The target is a cytochrome c domain-containing protein from Alphaproteobacteria. The site in question takes in a loop running from P37 to E43, the helix that follows it, a second loop from G57 to E60, and part of a helix near the C-terminus. All structures and binding effects described here were inferred by computation, and none was observed experimentally.

The target sequence: MADTHPTLEAADIELGEYLSSGCTSCHLISGEQSNIPSIVGWELEGFIYVLEAYRSGELENEVMQNIALSLDDEEILSLAAYFFTVGRDQETE

The starting design, a 67-residue helical minibinder: PRAAKIARMLLRSAQHSIGALRIVRQMFTQMIDKIERSGESSEEAREDKRILEEAREEAEEMIRELN

The starting design could not be placed on the target with any confidence. Each variant was built on the best design so far, the parent sequence, and judged against it.

The first variant tried L10→Q, in the binder's first helix, and predicted binding dropped. The swap exchanged a hydrophobic side chain for a polar amide of similar size. Neither version had a reliable position on the target, so there were no contacts to explain the loss, and leucine stayed.

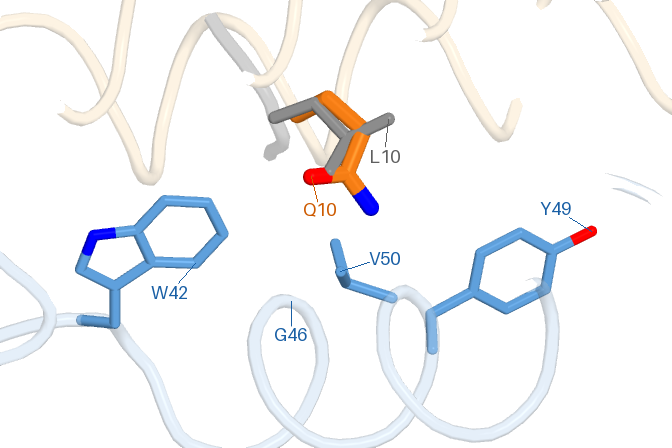
L10→Q near target W42, G46, Y49 and V50, with the old side chain in gray, the new one in orange and the target's residues in blue. These views use one predicted model apiece and draw its polar contacts as dashes; the text goes by what most predictions agree on, which may be fewer bonds.

V24→L and M27→I, made together in the second helix, strengthened predicted binding. The binder now settled into a definite pose, with L24 against target W42 and I27 against target V50 and L59. Leucine reaches farther than valine and suits a helix better, while isoleucine is more rigid than methionine. Either could have helped to seat the helix on this hydrophobic surface, so the credit belonged to the pair. Both entered the parent sequence.

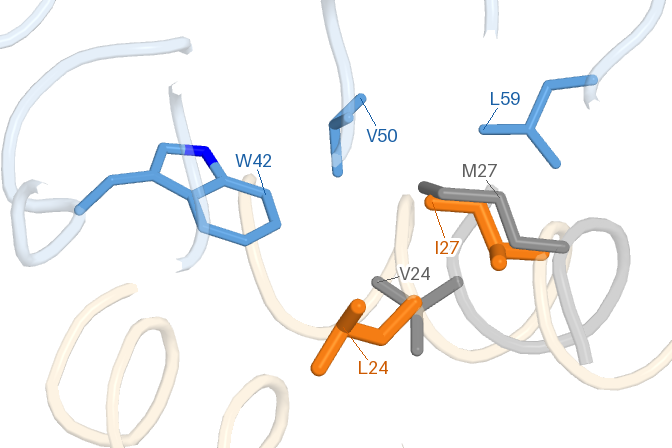
V24→L and M27→I with target W42, V50 and L59.

Modelled binding after L10→Q together with I27→W was much weaker. In the parent sequence, L10 lay against target G46 and Y49, and I27 against target V50 and L59, but the variant had no dependable pose. A polar amide at one hydrophobic contact and a bulky indole at the other could each have been responsible. Both swaps were dropped.

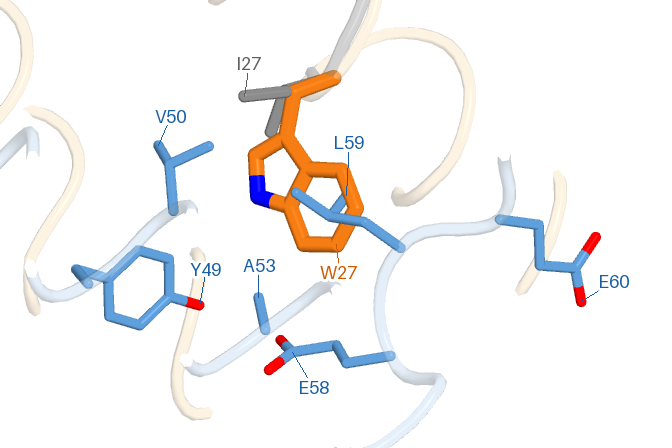
I27→W, with the variant laid onto the earlier design's pose, among target Y49, V50, A53, L59 and E60.

The next variant tried R22→E, in the second helix, and predicted binding rose. The arginine had made no lasting contact with the target, and the glutamate only grazed target P37, while binder M31 lost its contact with target Y49. These small changes did not explain the gain, and a charge reversal may act through the helix itself as well as through the interface. E22 was carried forward.

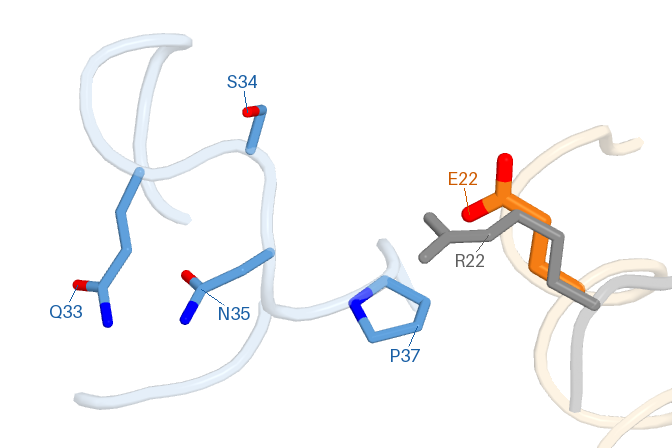
R22→E beside target Q33, S34, N35 and P37.

A20→V, near the start of the second helix, greatly weakened computed binding. The alanine had rested on target W42, and with valine the binder could no longer be placed reliably. Valine branches right next to the backbone, and that shape probably fitted poorly so close to the indole. The parent sequence kept its alanine.

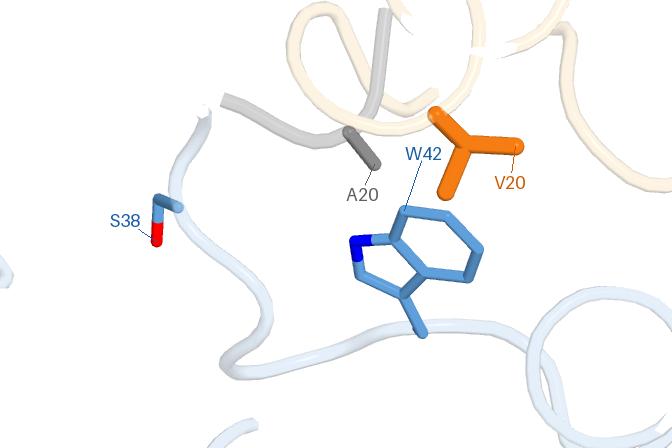
A20→V with target S38 and W42.

Predicted binding after S17→F, in the loop between the first two helices, was much weaker. The serine had hydrogen-bonded to the backbone of target V40 and touched target G41, whereas the variant had no settled pose. Phenylalanine has no hydroxyl to offer, and its ring may have found no room with the loop held that way. The swap was set aside.

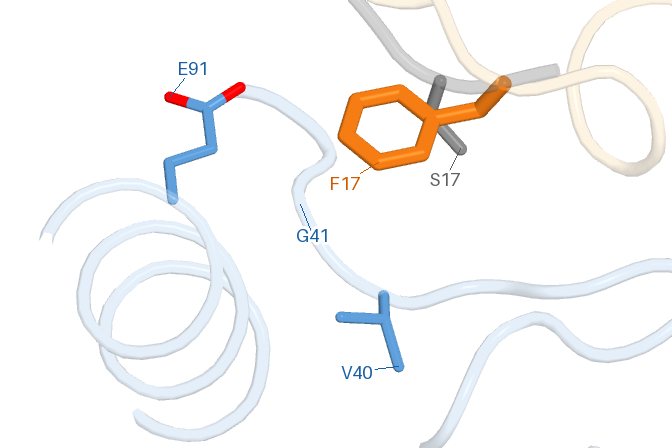
S17→F near target V40, G41 and E91.

Another variant tried A20→P, and modelled binding rose. Proline kept the alanine's contact with target W42 and also reached target V40. Meanwhile binder S17 lost its hydrogen bond to the target V40 backbone and its close contact with G41. Proline is well tolerated in the first turn of a helix, and its ring closes back onto the backbone, so it plausibly added hydrophobic surface without valine's awkward branch. P20 joined the parent sequence.

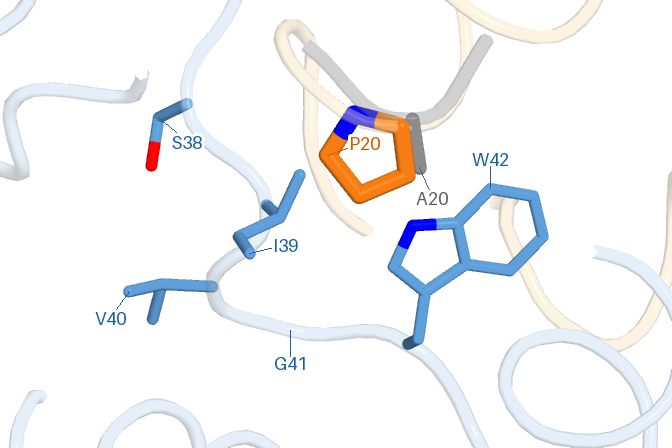
A20→P against the target loop from S38 to W42.

I23→F, in the second helix, greatly weakened predicted binding. Isoleucine had nestled among target P37, I39 and W42. Phenylalanine still met P37 and W42 but lost I39, suggesting that a flat ring could not follow the surface as the branched chain had. A new hydrogen bond from binder K34 to the backbone of target G57 did not compensate, and I23 stayed.

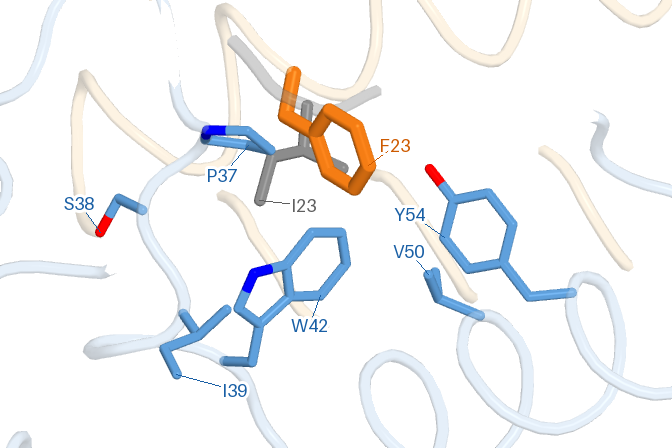
I23→F among target P37, I39, W42, V50 and Y54.

Computed binding after R37→K, farther along the binder's second helix, was about the same. The arginine had formed a salt bridge with target E60, while the shorter lysine made no persistent contact. That bridge therefore seemed to be worth little, as is common for exposed ion pairs at the rim of an interface. The parent sequence retained arginine.

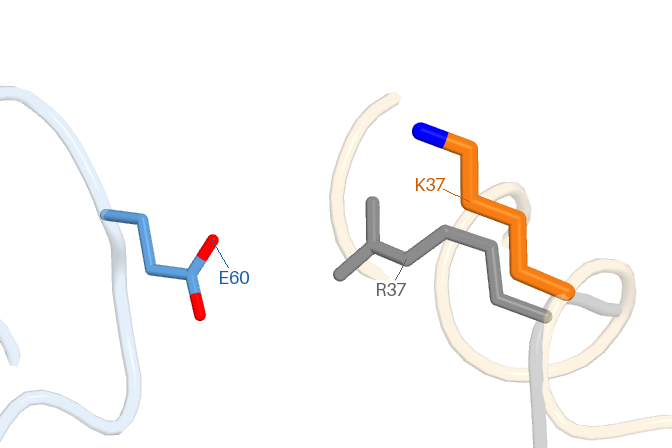
Binder R37→K near target E60.

A further variant tried Q30→F, also in the second helix, and predicted binding dropped sharply. Glutamine had lain along target L59 and E60 and hydrogen-bonded to the E60 backbone. Phenylalanine could not make that bond and brought extra bulk, either of which might explain why the pose became uncertain. Q30 was kept.

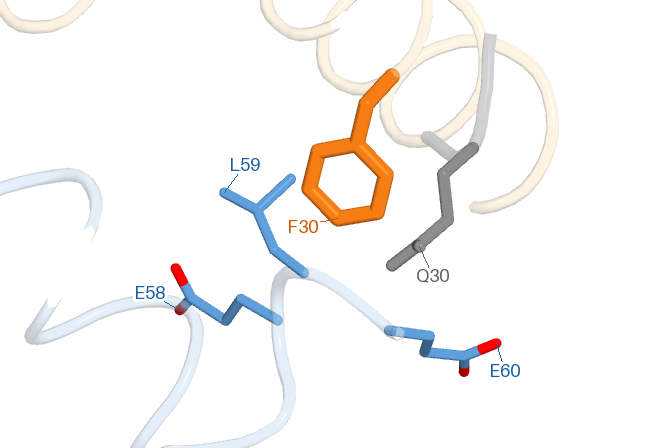
Q30→F beside target E58, L59 and E60.

A14→L, in the first helix, greatly weakened modelled binding. The alanine's methyl group had sat against target W42, and the leucine variant had no trustworthy pose. The likeliest reading was that the helix came too close to the target here to admit a larger side chain. Alanine remained.

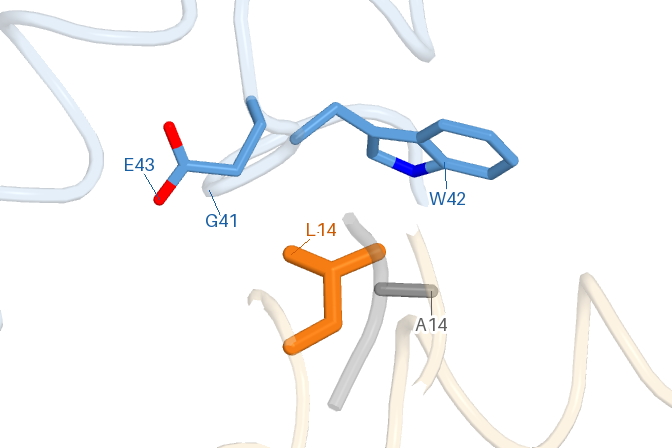
A14→L with target G41, W42 and E43.

Predicted binding after S13→N together with Q30→L was much weaker. Binder S13 had touched target W42 and E43, with a main-chain hydrogen bond to E43 and another bond to the backbone of G46. Binder Q30 had held the backbone of target E60. No convincing pose survived. Asparagine may have been too large for the serine's niche, and leucine lacked the glutamine's amide, but the two effects could not be separated. Neither swap was kept.

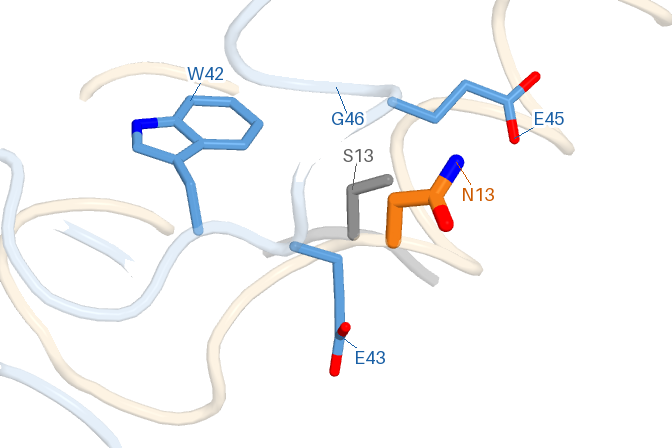
S13→N, with the variant laid onto the earlier design's pose, near target W42, E43, E45 and G46.

The following variant tried I23→E, and computed binding dropped steeply. Glutamate stayed against target P37 and W42 and even hydrogen-bonded to W42, but it lost I39. Elsewhere, binder L10 gained contact with target W42, and binder P20 with target G41. Those additions probably could not repay the cost of putting a charge in a hydrophobic recess. The loss of I39, shared with the phenylalanine variant, again argued for isoleucine, which stayed.

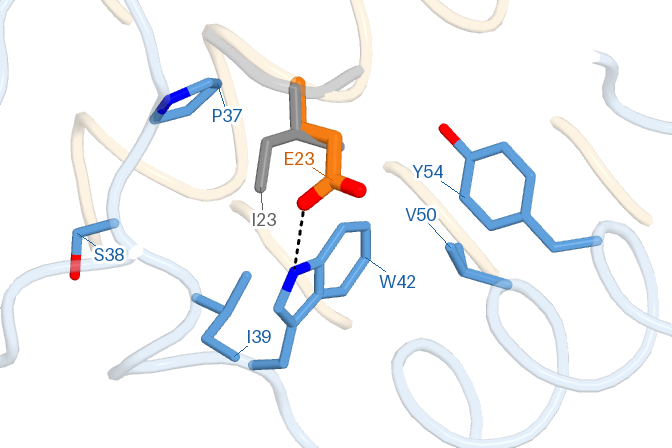
I23→E among target P37, I39, W42, V50 and Y54.

S17→F, now made on the parent sequence containing P20, strengthened predicted binding. The serine here only brushed target V40 and G41, whereas the phenylalanine pressed against both and reached G87 and E91 on the target's C-terminal helix. The only difference from the earlier attempt was A20→P. Proline had already cost the serine its hydrogen bond and may have repositioned the loop, leaving little to lose and room for a ring. F17 was carried forward.

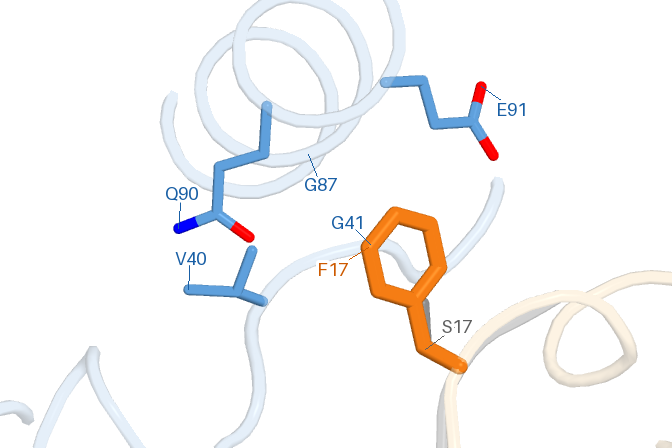
S17→F with target V40, G41, G87, Q90 and E91.

Modelled binding after L10→W together with I27→M was much weaker. The parent sequence had L10 on target G46 and Y49, and I27 on target V50 and L59, while the variant could not be positioned with confidence. Tryptophan may have crowded the target helix, and methionine undid one of the swaps that first gave a pose. The blame could not be assigned to either alone, and both were discarded.

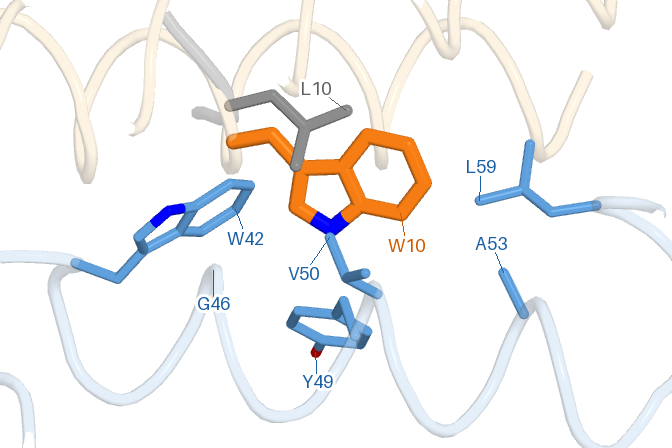
L10→W near target W42, G46, Y49, V50 and L59.

One variant tried I27→V, and predicted binding held about steady. Valine, one carbon smaller, kept the contact with target L59 but no longer reached V50, and binder M9 lost touch with target Y49. A compact, branched side chain against L59 was apparently enough. With no gain from the swap, isoleucine stayed.

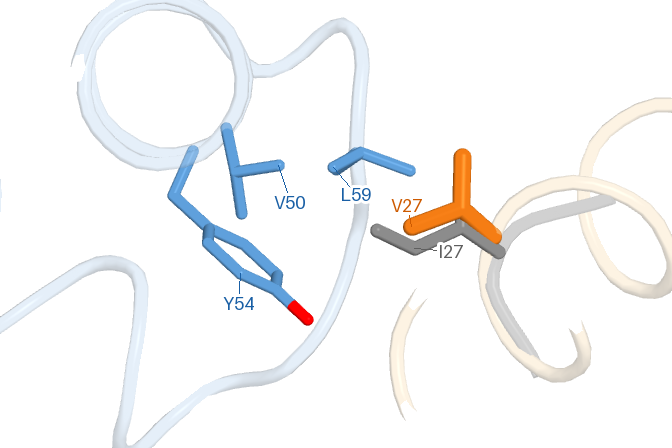
I27→V with target V50, Y54 and L59.

The best design overall carried S17→F, A20→P, R22→E, V24→L and M27→I. It was predicted to bind far better than the starting design, and its modelled interface was well defined.

Its sequence: PRAAKIARMLLRSAQHFIGPLEILRQIFTQMIDKIERSGESSEEAREDKRILEEAREEAEEMIRELN

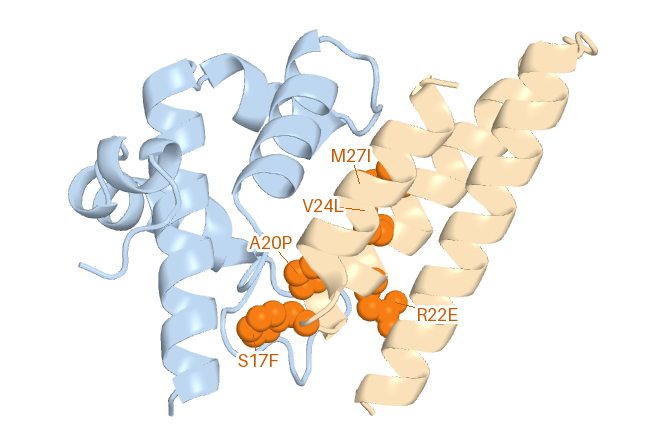
The whole final complex, with the target in pale blue, the binder in pale orange and the side chains that differ from the start as orange spheres.

The predictions favored a binder that closed around target W42 with well-fitted side chains: small ones at binder positions 13 and 14, proline at 20, isoleucine at 23 and leucine at 24. I23 also met target P37 and I39, and neither an aromatic ring nor a carboxylate could stand in for it. Alongside this core, binder I6, M9 and L10 covered target Y49, and isoleucine or valine at 27 lay against target L59. Phenylalanine at 17 extended the interface to target G87 and E91, but was favored only once P20 was present.

Among the polar positions, the predictions favored keeping S13 and Q30, which bonded to the target backbone, although S13 was never changed alone. Glutamate was preferred to arginine at 22, for unclear reasons. Binder R12 paired with target E45 and binder K34 with target E60, but neither was tested, and the salt bridge from binder R37 appeared dispensable. The swaps to avoid were those that put a larger side chain at 14, valine at 20 or an aromatic ring at 23 or 30, along with polar residues at 10 or 23. Tryptophan at 10 or 27 also looked unpromising, though each was tried only alongside another swap.